# Reading the interface between a nanobody and a sulfur carrier protein

Our target was the sulfur carrier subunit of molybdopterin synthase from Betaproteobacteria, a small protein that delivers sulfur during molybdenum cofactor synthesis. The site spanned a partly hydrophobic sheet face, a neighboring helix and the C-terminal tail.

Target sequence: MKIQLRFFAALREKLGVSQESIDIPDDIKTIDDLKNYLCKRNALWSEVLAGNQVIRCALNQVMVDSSTPLSDDAEVAFFPPVTGG

Starting nanobody: AVQLQASGGGFVQPGGSLRLSCAASGFTDSIDLMGWFRQAPGKEREFVSAIVIDEGTAYYADSVKGRFTISRDNSKNTVYLQMNSLRAEDTATYYCAADLYSASSNGEFQYWGQGTQVTVSS

Backbone model:
């Protein structure tokens, strides 16, 4: 399954990646599963994506819950939480 | 001084349309995202829509997808939110927000306009 990744704001800055195309195993079903898969890359990815903060996500440019199923060639974008001013 | 000037709010009947504008000025770094949030009385501020300034890629909350359209005019440093098929639950103060592309920034929505009121009443 091919997924297009987007990272915005602090996530882009911390990871040093704004966009990436990846092939993932077919047993990765949801955005939550994808986040866990990416956390296995190294300690930095685990710290950024699996931290205490709630990361917002979009599937094909619509903001969705992270339990949302993936589809082939979908775009998944990750945003950090909005801080209050 | 950095400013986000939101305008275009008003009163409209259900099913009506409004177009919001947000003009950005005074920014020293490139803007990555501009977007709209809204807050109704007694509720938390919620995401509505955002657009990637360099690309024009638009993101929407599920509740507004298909009814609202965000667009940009980079020659004017302005984004627009076209709101169609308005409902009573769209009543809120709408805030423009911006996030900068900067190595020294947290990259969060740090800049906010004063807001413009949208009231949808039957």
């Amino acid at each position: 399954m091919k997924i297009q990744l987007r990272f915005f704001a602090a996530l882009r800055e911390k990871l040093g990646v704004s966009q990436e195309s990846i092939d993932i195993p077919d047993d990765i079903k949801t955005i939550d599963d994808l986040k866990n898969y990416l956390c296995k890359r190294n300690a930095l990815w685990s710290e950024v994506l699996a931290g205490n903060q709630v990361i917002r996500c979009a599937l094909n440019q619509v903001m969705v819950d992270s339990s949302t199923p993936l589809s082939d060639d979908a775009e998944v974008a990750f945003f950090p939480p909005v801080t209050g001013g | 001084a950095v400013q986000l000037q939101a305008s275009g709010g008003g009163f409209v009947q259900p099913g009506g349309s409004l177009r919001l504008s947000c003009a950005a000025s005074g920014f020293t770094d490139s803007i990555d995202l501009m977007g709209w949030f809204r807050q109704a009385p007694g509720k938390e501020r919620e995401f509505v829509s955002a657009i990637v300034i360099d690309e024009g890629t638009a993101y929407y909350a599920d509740s507004v997808k298909g009814r609202f359209t965000i667009s940009r005019d980079n020659s004017k440093n302005t984004v627009y939110l076209q709101m169609n098929s308005l409902r009573a639950e769209d009543t809120a103060t709408y805030y423009c927000a911006a996030d900068l592309y900067s190595a020294s920034s947290n990259g969060e929505f740090q800049y906010w306009g004063q807001g413009t009121q949208v009231t949808v009443s039957s």

Every structure and binding effect here was computed, and none was measured. Numbering runs sequentially along each chain, without an antibody scheme.

At the outset, the binder's CDR2 loop lay across the sheet, CDR1 and CDR3 reached the helix, and framework residues touched target Val62, Met63 and Val82. Each step edited the best binder so far, which we'll call the parent.

## Step 1: p.Gly107Thr + p.Glu108Tyr

Let's begin in CDR3, where binder Gly107 grazed target Ala10 and binder Glu108 hydrogen-bonded to target Thr83. Predicted binding improved, and both edits were kept. The threonine lay against target Pro81 through Thr83, while the tyrosine covered target Phe79 through Val82 and made a backbone hydrogen bond with Pro81. Broader packing may have helped in this loop arrangement, though neither edit was tested alone.

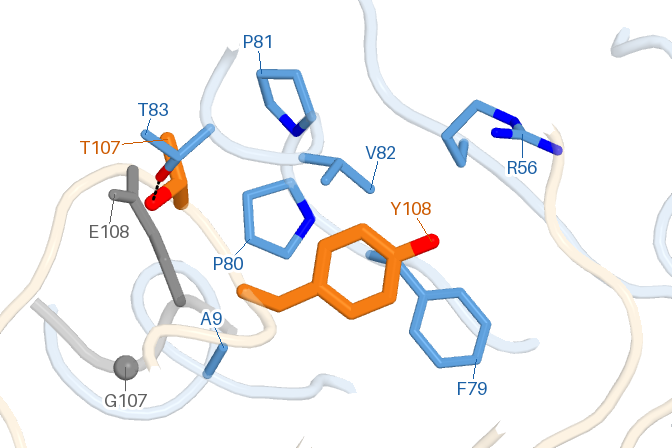
The edits p.Gly107Thr + p.Glu108Tyr near target Phe79 through Thr83, with old side chains gray, new ones orange and target residues blue. Here and below, any dashes link polar atoms that lie close in one sampled model; the text follows the consensus of the predictions, so the two can differ.

## Step 2: p.Asp32Gln + p.Tyr59Asp

Binder Asp32, in CDR1, formed a salt bridge with target Arg12. Binder Tyr59, in CDR2, nestled among target Phe8, Ala58, Gln61, Ala77 and Phe79 and hydrogen-bonded to Glu75. Predicted binding was greatly reduced, so the parent stayed. No reliable pose emerged, but losing a salt bridge and putting charge on a hydrophobic patch could both have been costly.

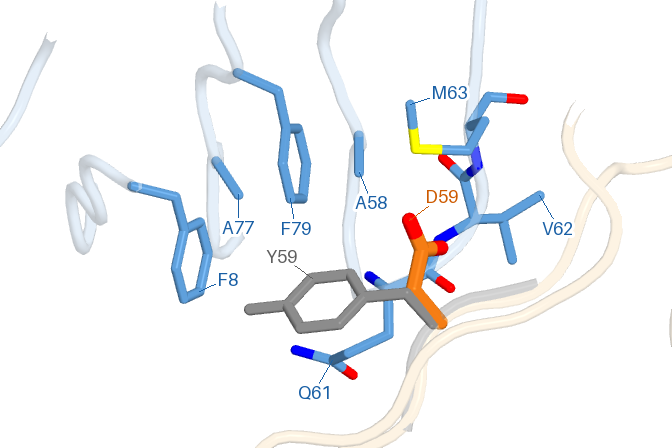
The p.Tyr59Asp variant laid onto the parent's pose, near target Phe8, Ala77 and Phe79.

## Step 3: p.Leu33Tyr + p.Asp99Trp

In the binder, CDR1's Leu33 rested on target Phe8, and CDR3's Asp99 just reached target Ala9. The pair was predicted to be strongly deleterious and was dropped. The binder could not be placed with confidence, perhaps because two bulky rings needed more room than the site offered.

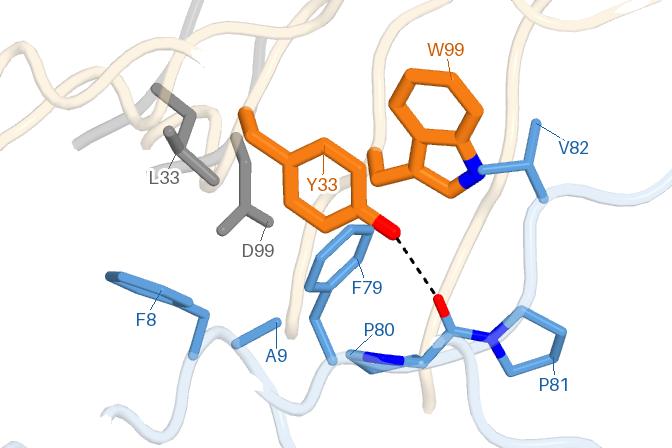
The edits p.Leu33Tyr + p.Asp99Trp near target Phe8, Ala9 and Phe79.

## Step 4: p.Glu55Asp + p.Ala58Pro

In CDR2, binder Glu55 made a salt bridge with target Arg6, and binder Ala58 brushed target Gln61. Predicted binding improved, giving us a new parent. The shorter acid kept the bridge, the proline remained peripheral, and binder Thr57 gained a hydrogen bond to target Arg6. A shorter side chain or a stiffer backbone may have settled the loop.

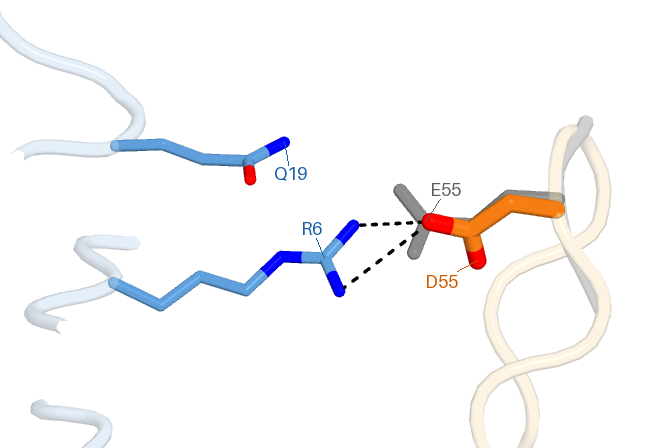
The edit p.Glu55Asp beside target Arg6 and Gln19.

## Step 5: p.Ser105Ala + p.Tyr108His

Binder Ser105 skimmed target Ala10, while binder Tyr108 covered target Ala9 and Phe79 through Val82. Predicted binding was essentially unchanged, and the parent stood. Histidine preserved most of the packing and added hydrogen bonds to target Pro80 and Thr83. Notice that extra bonds brought no clear gain, possibly because they only replaced bonds to water.

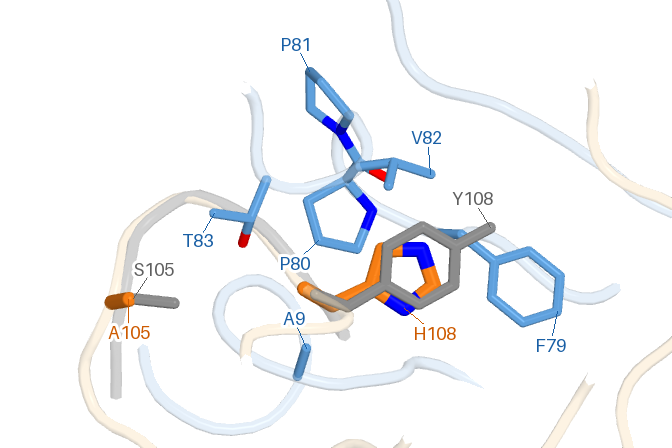
The edits p.Ser105Ala + p.Tyr108His with target Ala9 and Phe79 through Thr83.

## Step 6: p.Asp32Tyr + p.Tyr101Gln

Both binder positions engaged target Arg12: Asp32 by salt bridge, and CDR3's Tyr101 by packing and a backbone hydrogen bond. The edits reduced predicted binding and were discarded. The new tyrosine touched target Phe8 and Arg12, the glutamine kept only the backbone bond, and binder Thr107 lost packing along the tail. Binder Asp99 picked up a bridge to target Arg12, apparently too little compensation.

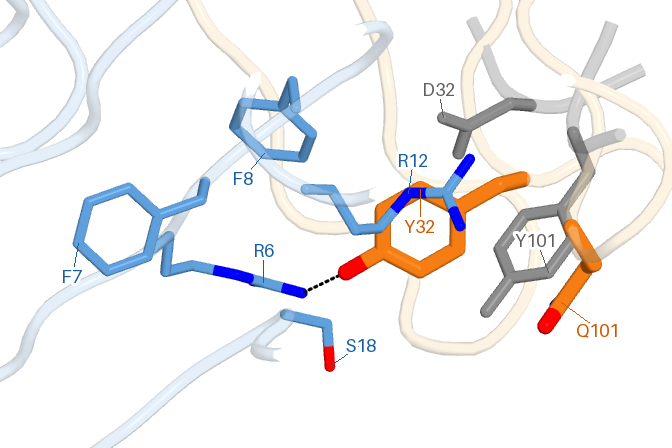
The edits p.Asp32Tyr + p.Tyr101Gln near target Phe8 and Arg12.

## Step 7: p.Thr57Gln + p.Ala103Lys

Binder Thr57 hydrogen-bonded to target Arg6 and leaned on Gln61; binder Ala103, in CDR3, hardly met target Glu13. This pair was predicted to be neutral and was not kept. The glutamine bonded to target Glu75 in place of Arg6, plausibly an even trade, and the lysine formed no salt bridge.

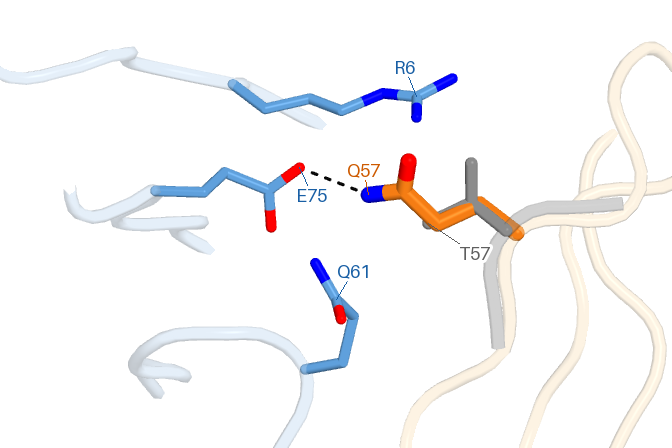
The edit p.Thr57Gln among target Arg6, Gln61 and Glu75.

## Step 8: p.Thr57Gln + p.Tyr59Gln

Again binder Thr57 started against target Arg6 and Gln61, with binder Tyr59 on the sheet's hydrophobic patch. Predicted binding was sharply reduced, and the parent remained. There was no trustworthy pose to inspect. Since p.Thr57Gln was tolerated in step 7, losing the ring was the likelier cause.

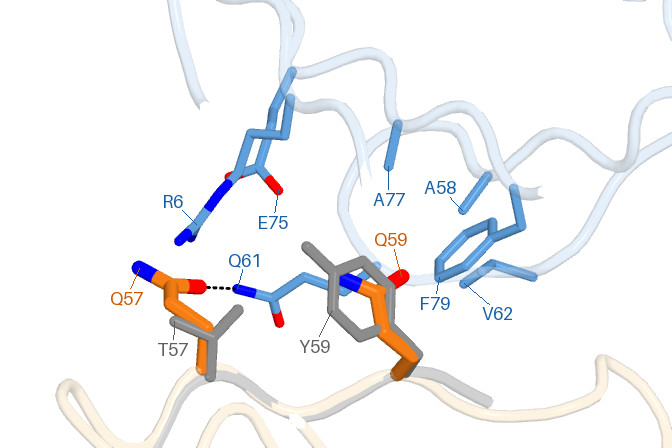
The edits p.Thr57Gln + p.Tyr59Gln near target Arg6, Gln61, Glu75 and Phe79.

## Step 9: p.Tyr59Val + p.Thr107Gln

Binder Tyr59 spanned the patch around target Phe8, and binder Thr107 followed target Pro81 through Gly84. Predicted to be strongly deleterious, these edits were set aside. Valine reached only target Met63 and Phe79, and glutamine only target Thr83. Hydrophobicity without a ring's breadth was probably insufficient at binder position 59.

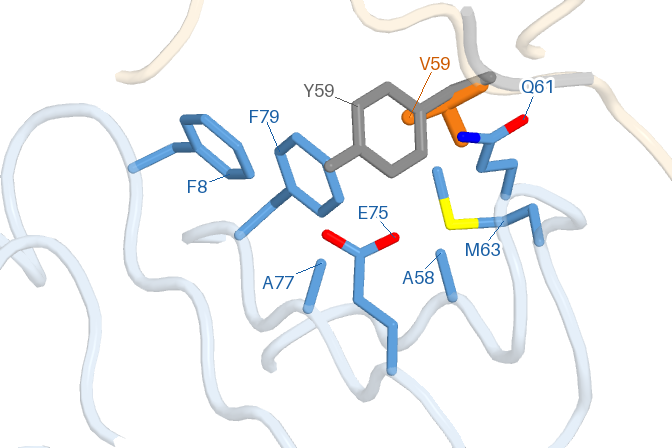
The edit p.Tyr59Val with target Phe8, Met63 and Phe79.

## Step 10: p.Leu33Met + p.Thr107Lys

Binder Leu33 sat against target Phe8, and binder Thr107 against the tail. The result was about neutral for predicted binding, so nothing was carried forward. Methionine touched both target Phe8 and Phe79, whereas lysine found no lasting partner. A gain may have offset a loss, or neither mattered much.

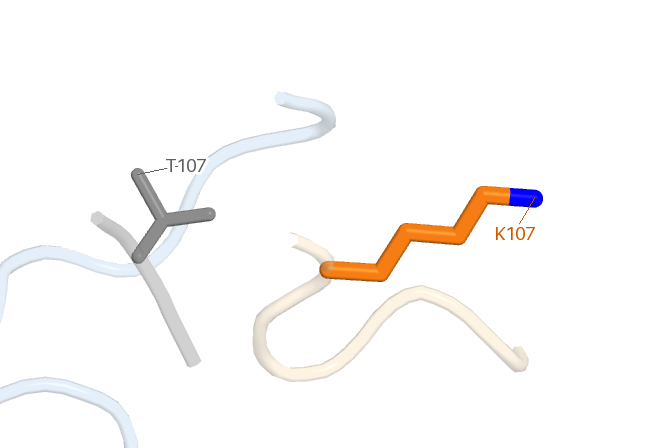
The edit p.Thr107Lys, with the parent laid onto the new pose and no target residue close enough to draw.

## Step 11: p.Tyr59Phe + p.Ser105Gly

Recall that binder Tyr59 both covered the sheet and hydrogen-bonded to target Glu75; binder Ser105 only grazed target Ala10. Predicted binding was roughly unchanged, and the parent was retained. Phenylalanine kept the packing without the hydrogen bond, and glycine stayed marginal. This suggested that the ring mattered more than its hydroxyl.

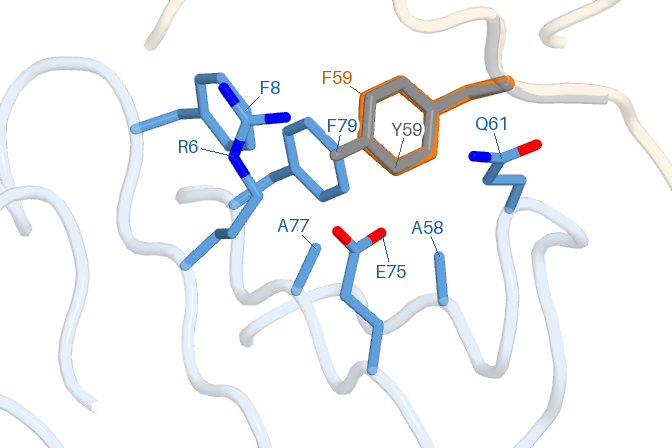
The edit p.Tyr59Phe beside target Phe8, Glu75 and Phe79.

## Step 12: p.Tyr59Asp + p.Thr107Ile

Here binder Tyr59 lay on the sheet and binder Thr107 along target Pro81 through Gly84. A large reduction in predicted binding left the parent in place. No dependable pose was found. As in step 2, a small charged side chain probably suited the hydrophobic patch poorly, though isoleucine's share was unknown.

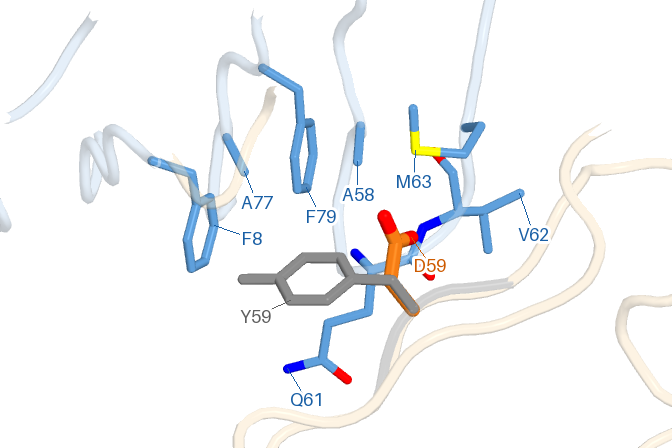
The p.Tyr59Asp variant superimposed on the parent's pose, with target Phe8, Gln61 and Phe79.

## Step 13: p.Ser102Asp + p.Phe109Met

Neither Ser102 nor Phe109, both in the binder's CDR3, consistently touched the target. The pair was predicted to be beneficial and was adopted. The new side chains made no steady contact either, so direct contacts did not explain it.

Elsewhere, binder Asp32 gained a hydrogen bond to target Ala9's backbone, and binder Leu33 reached target Phe79. Binder Thr107 and Tyr108 now engaged target Glu13, while binder Tyr101 and Asn106 lost hydrogen bonds. The loop may have rearranged.

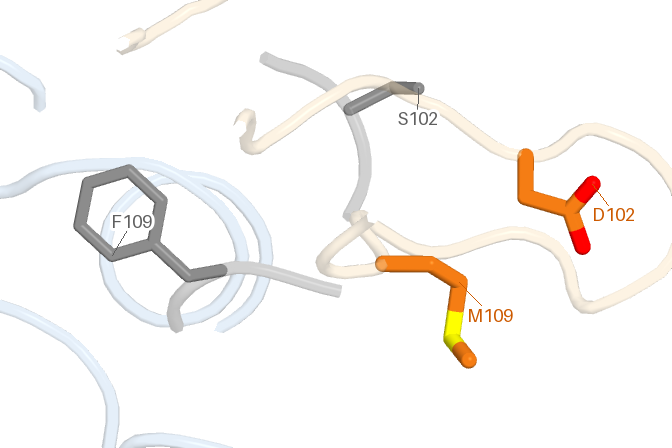
The edits p.Ser102Asp + p.Phe109Met, with the parent laid onto the new pose and no target residue within drawing range.

## Step 14: p.Asp99Glu + p.Tyr108Glu

By now binder Asp99 rested on target Ala9, and binder Tyr108 contacted target Ala9, Ala10, Arg12 and Glu13. Predicted binding improved, and this variant became the parent. Binder Glu99 formed a salt bridge with target Arg56, binder Glu108 had no stable partner, and binder Met109 gained contact with target Ala10. The longer acid's reach may have outweighed losing a tyrosine that had already left its earlier seat on the tail.

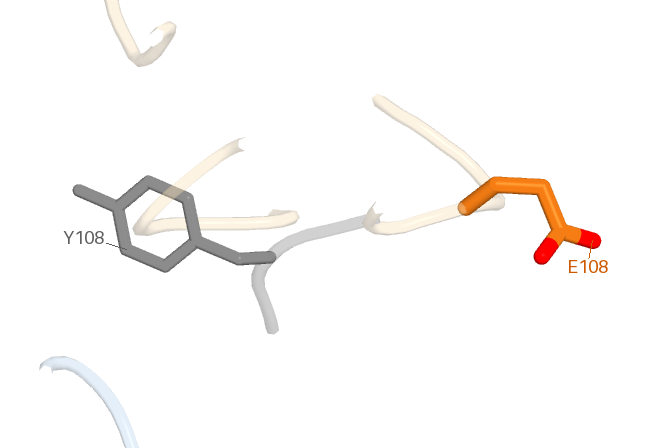
The edit p.Tyr108Glu, with the previous parent laid onto the new pose and no target residue near enough to show.

## Step 15: p.Pro58Ser + p.Tyr101Arg

Binder Pro58 brushed target Gln61, and binder Tyr101 lay against target Arg12. The edits were predicted to be deleterious and were dropped. Serine remained peripheral, but the new arginine brought positive charge close to target Arg12. Repulsion was a plausible cause, although a looser CDR2 could have contributed.

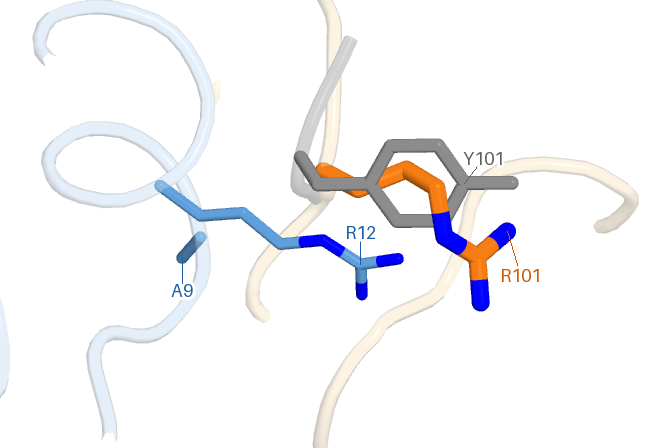
The edit p.Tyr101Arg near target Ala9 and Arg12.

## Step 16: p.Tyr59Gln + p.Tyr101Gln

These binder tyrosines covered the sheet patch and target Arg12, respectively. Predicted binding was greatly reduced, and the parent stayed. The pose shifted: binder Gln59 met target Met63 and Phe79, binder Gln101 met target Ala10, and binder Asp32 lost its salt bridge. Flexible polar side chains apparently could not hold the binder as the rings had.

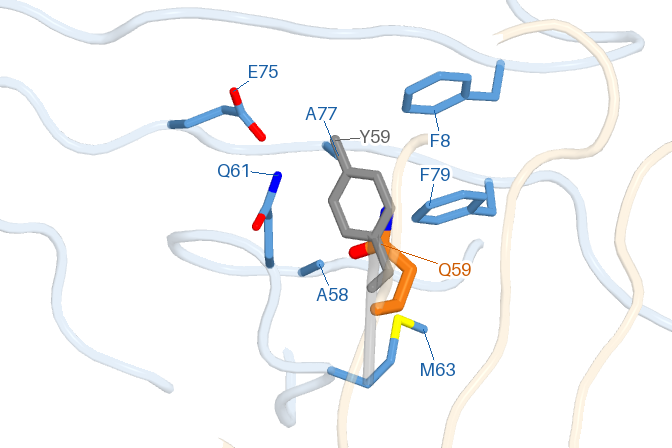
The edit p.Tyr59Gln with target Phe8, Met63 and Phe79.

## The resulting design and what the target wanted

The best design came from step 14, with predicted binding greatly improved over the start. It carried p.Glu55Asp + p.Ala58Pro + p.Asp99Glu + p.Ser102Asp + p.Gly107Thr + p.Phe109Met, position 108 having returned to glutamate. Its interface was modelled with confidence.

Final sequence: AVQLQASGGGFVQPGGSLRLSCAASGFTDSIDLMGWFRQAPGKEREFVSAIVIDDGTPYYADSVKGRFTISRDNSKNTVYLQMNSLRAEDTATYYCAAELYDASSNTEMQYWGQGTQVTVSS

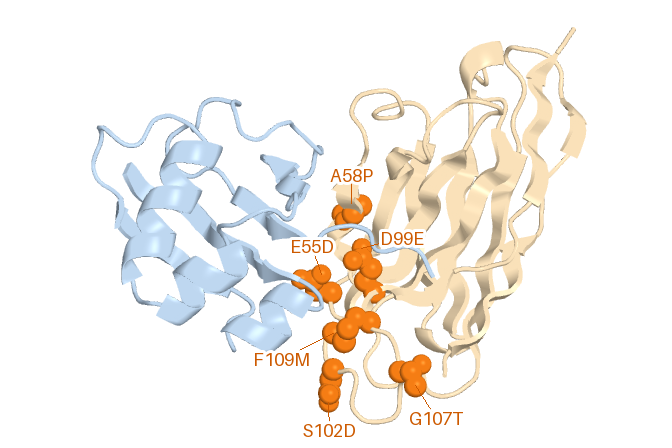
The whole final complex, with the target pale blue, the binder pale orange and side chains differing from the start as orange spheres.

So what should we take away? Above all, the predictions favored an aromatic ring, tyrosine or phenylalanine, at binder position 59, over target Phe8, Ala58, Ala77 and Phe79. Around it, they favored acids at binder positions 32, 55 and 99, facing target Arg12, Arg6 and Arg56, respectively. They also favored leucine or methionine at binder position 33, and binder Tyr101 against target Arg12.

The binder's framework supplied further contacts, never tested by edits: Phe37 and Trp112 on target Val82, Phe47 on target Met63, and Tyr60's backbone with target Gln61 and Met63. Binder positions 105, 107 and 108 tolerated more variety.

The predictions disfavored variants that removed the ring at binder position 59, crowded 33 and 99 with large aromatics, or put positive charge beside target Arg12. Because the edits came in pairs, each of these single-position preferences remains an inference.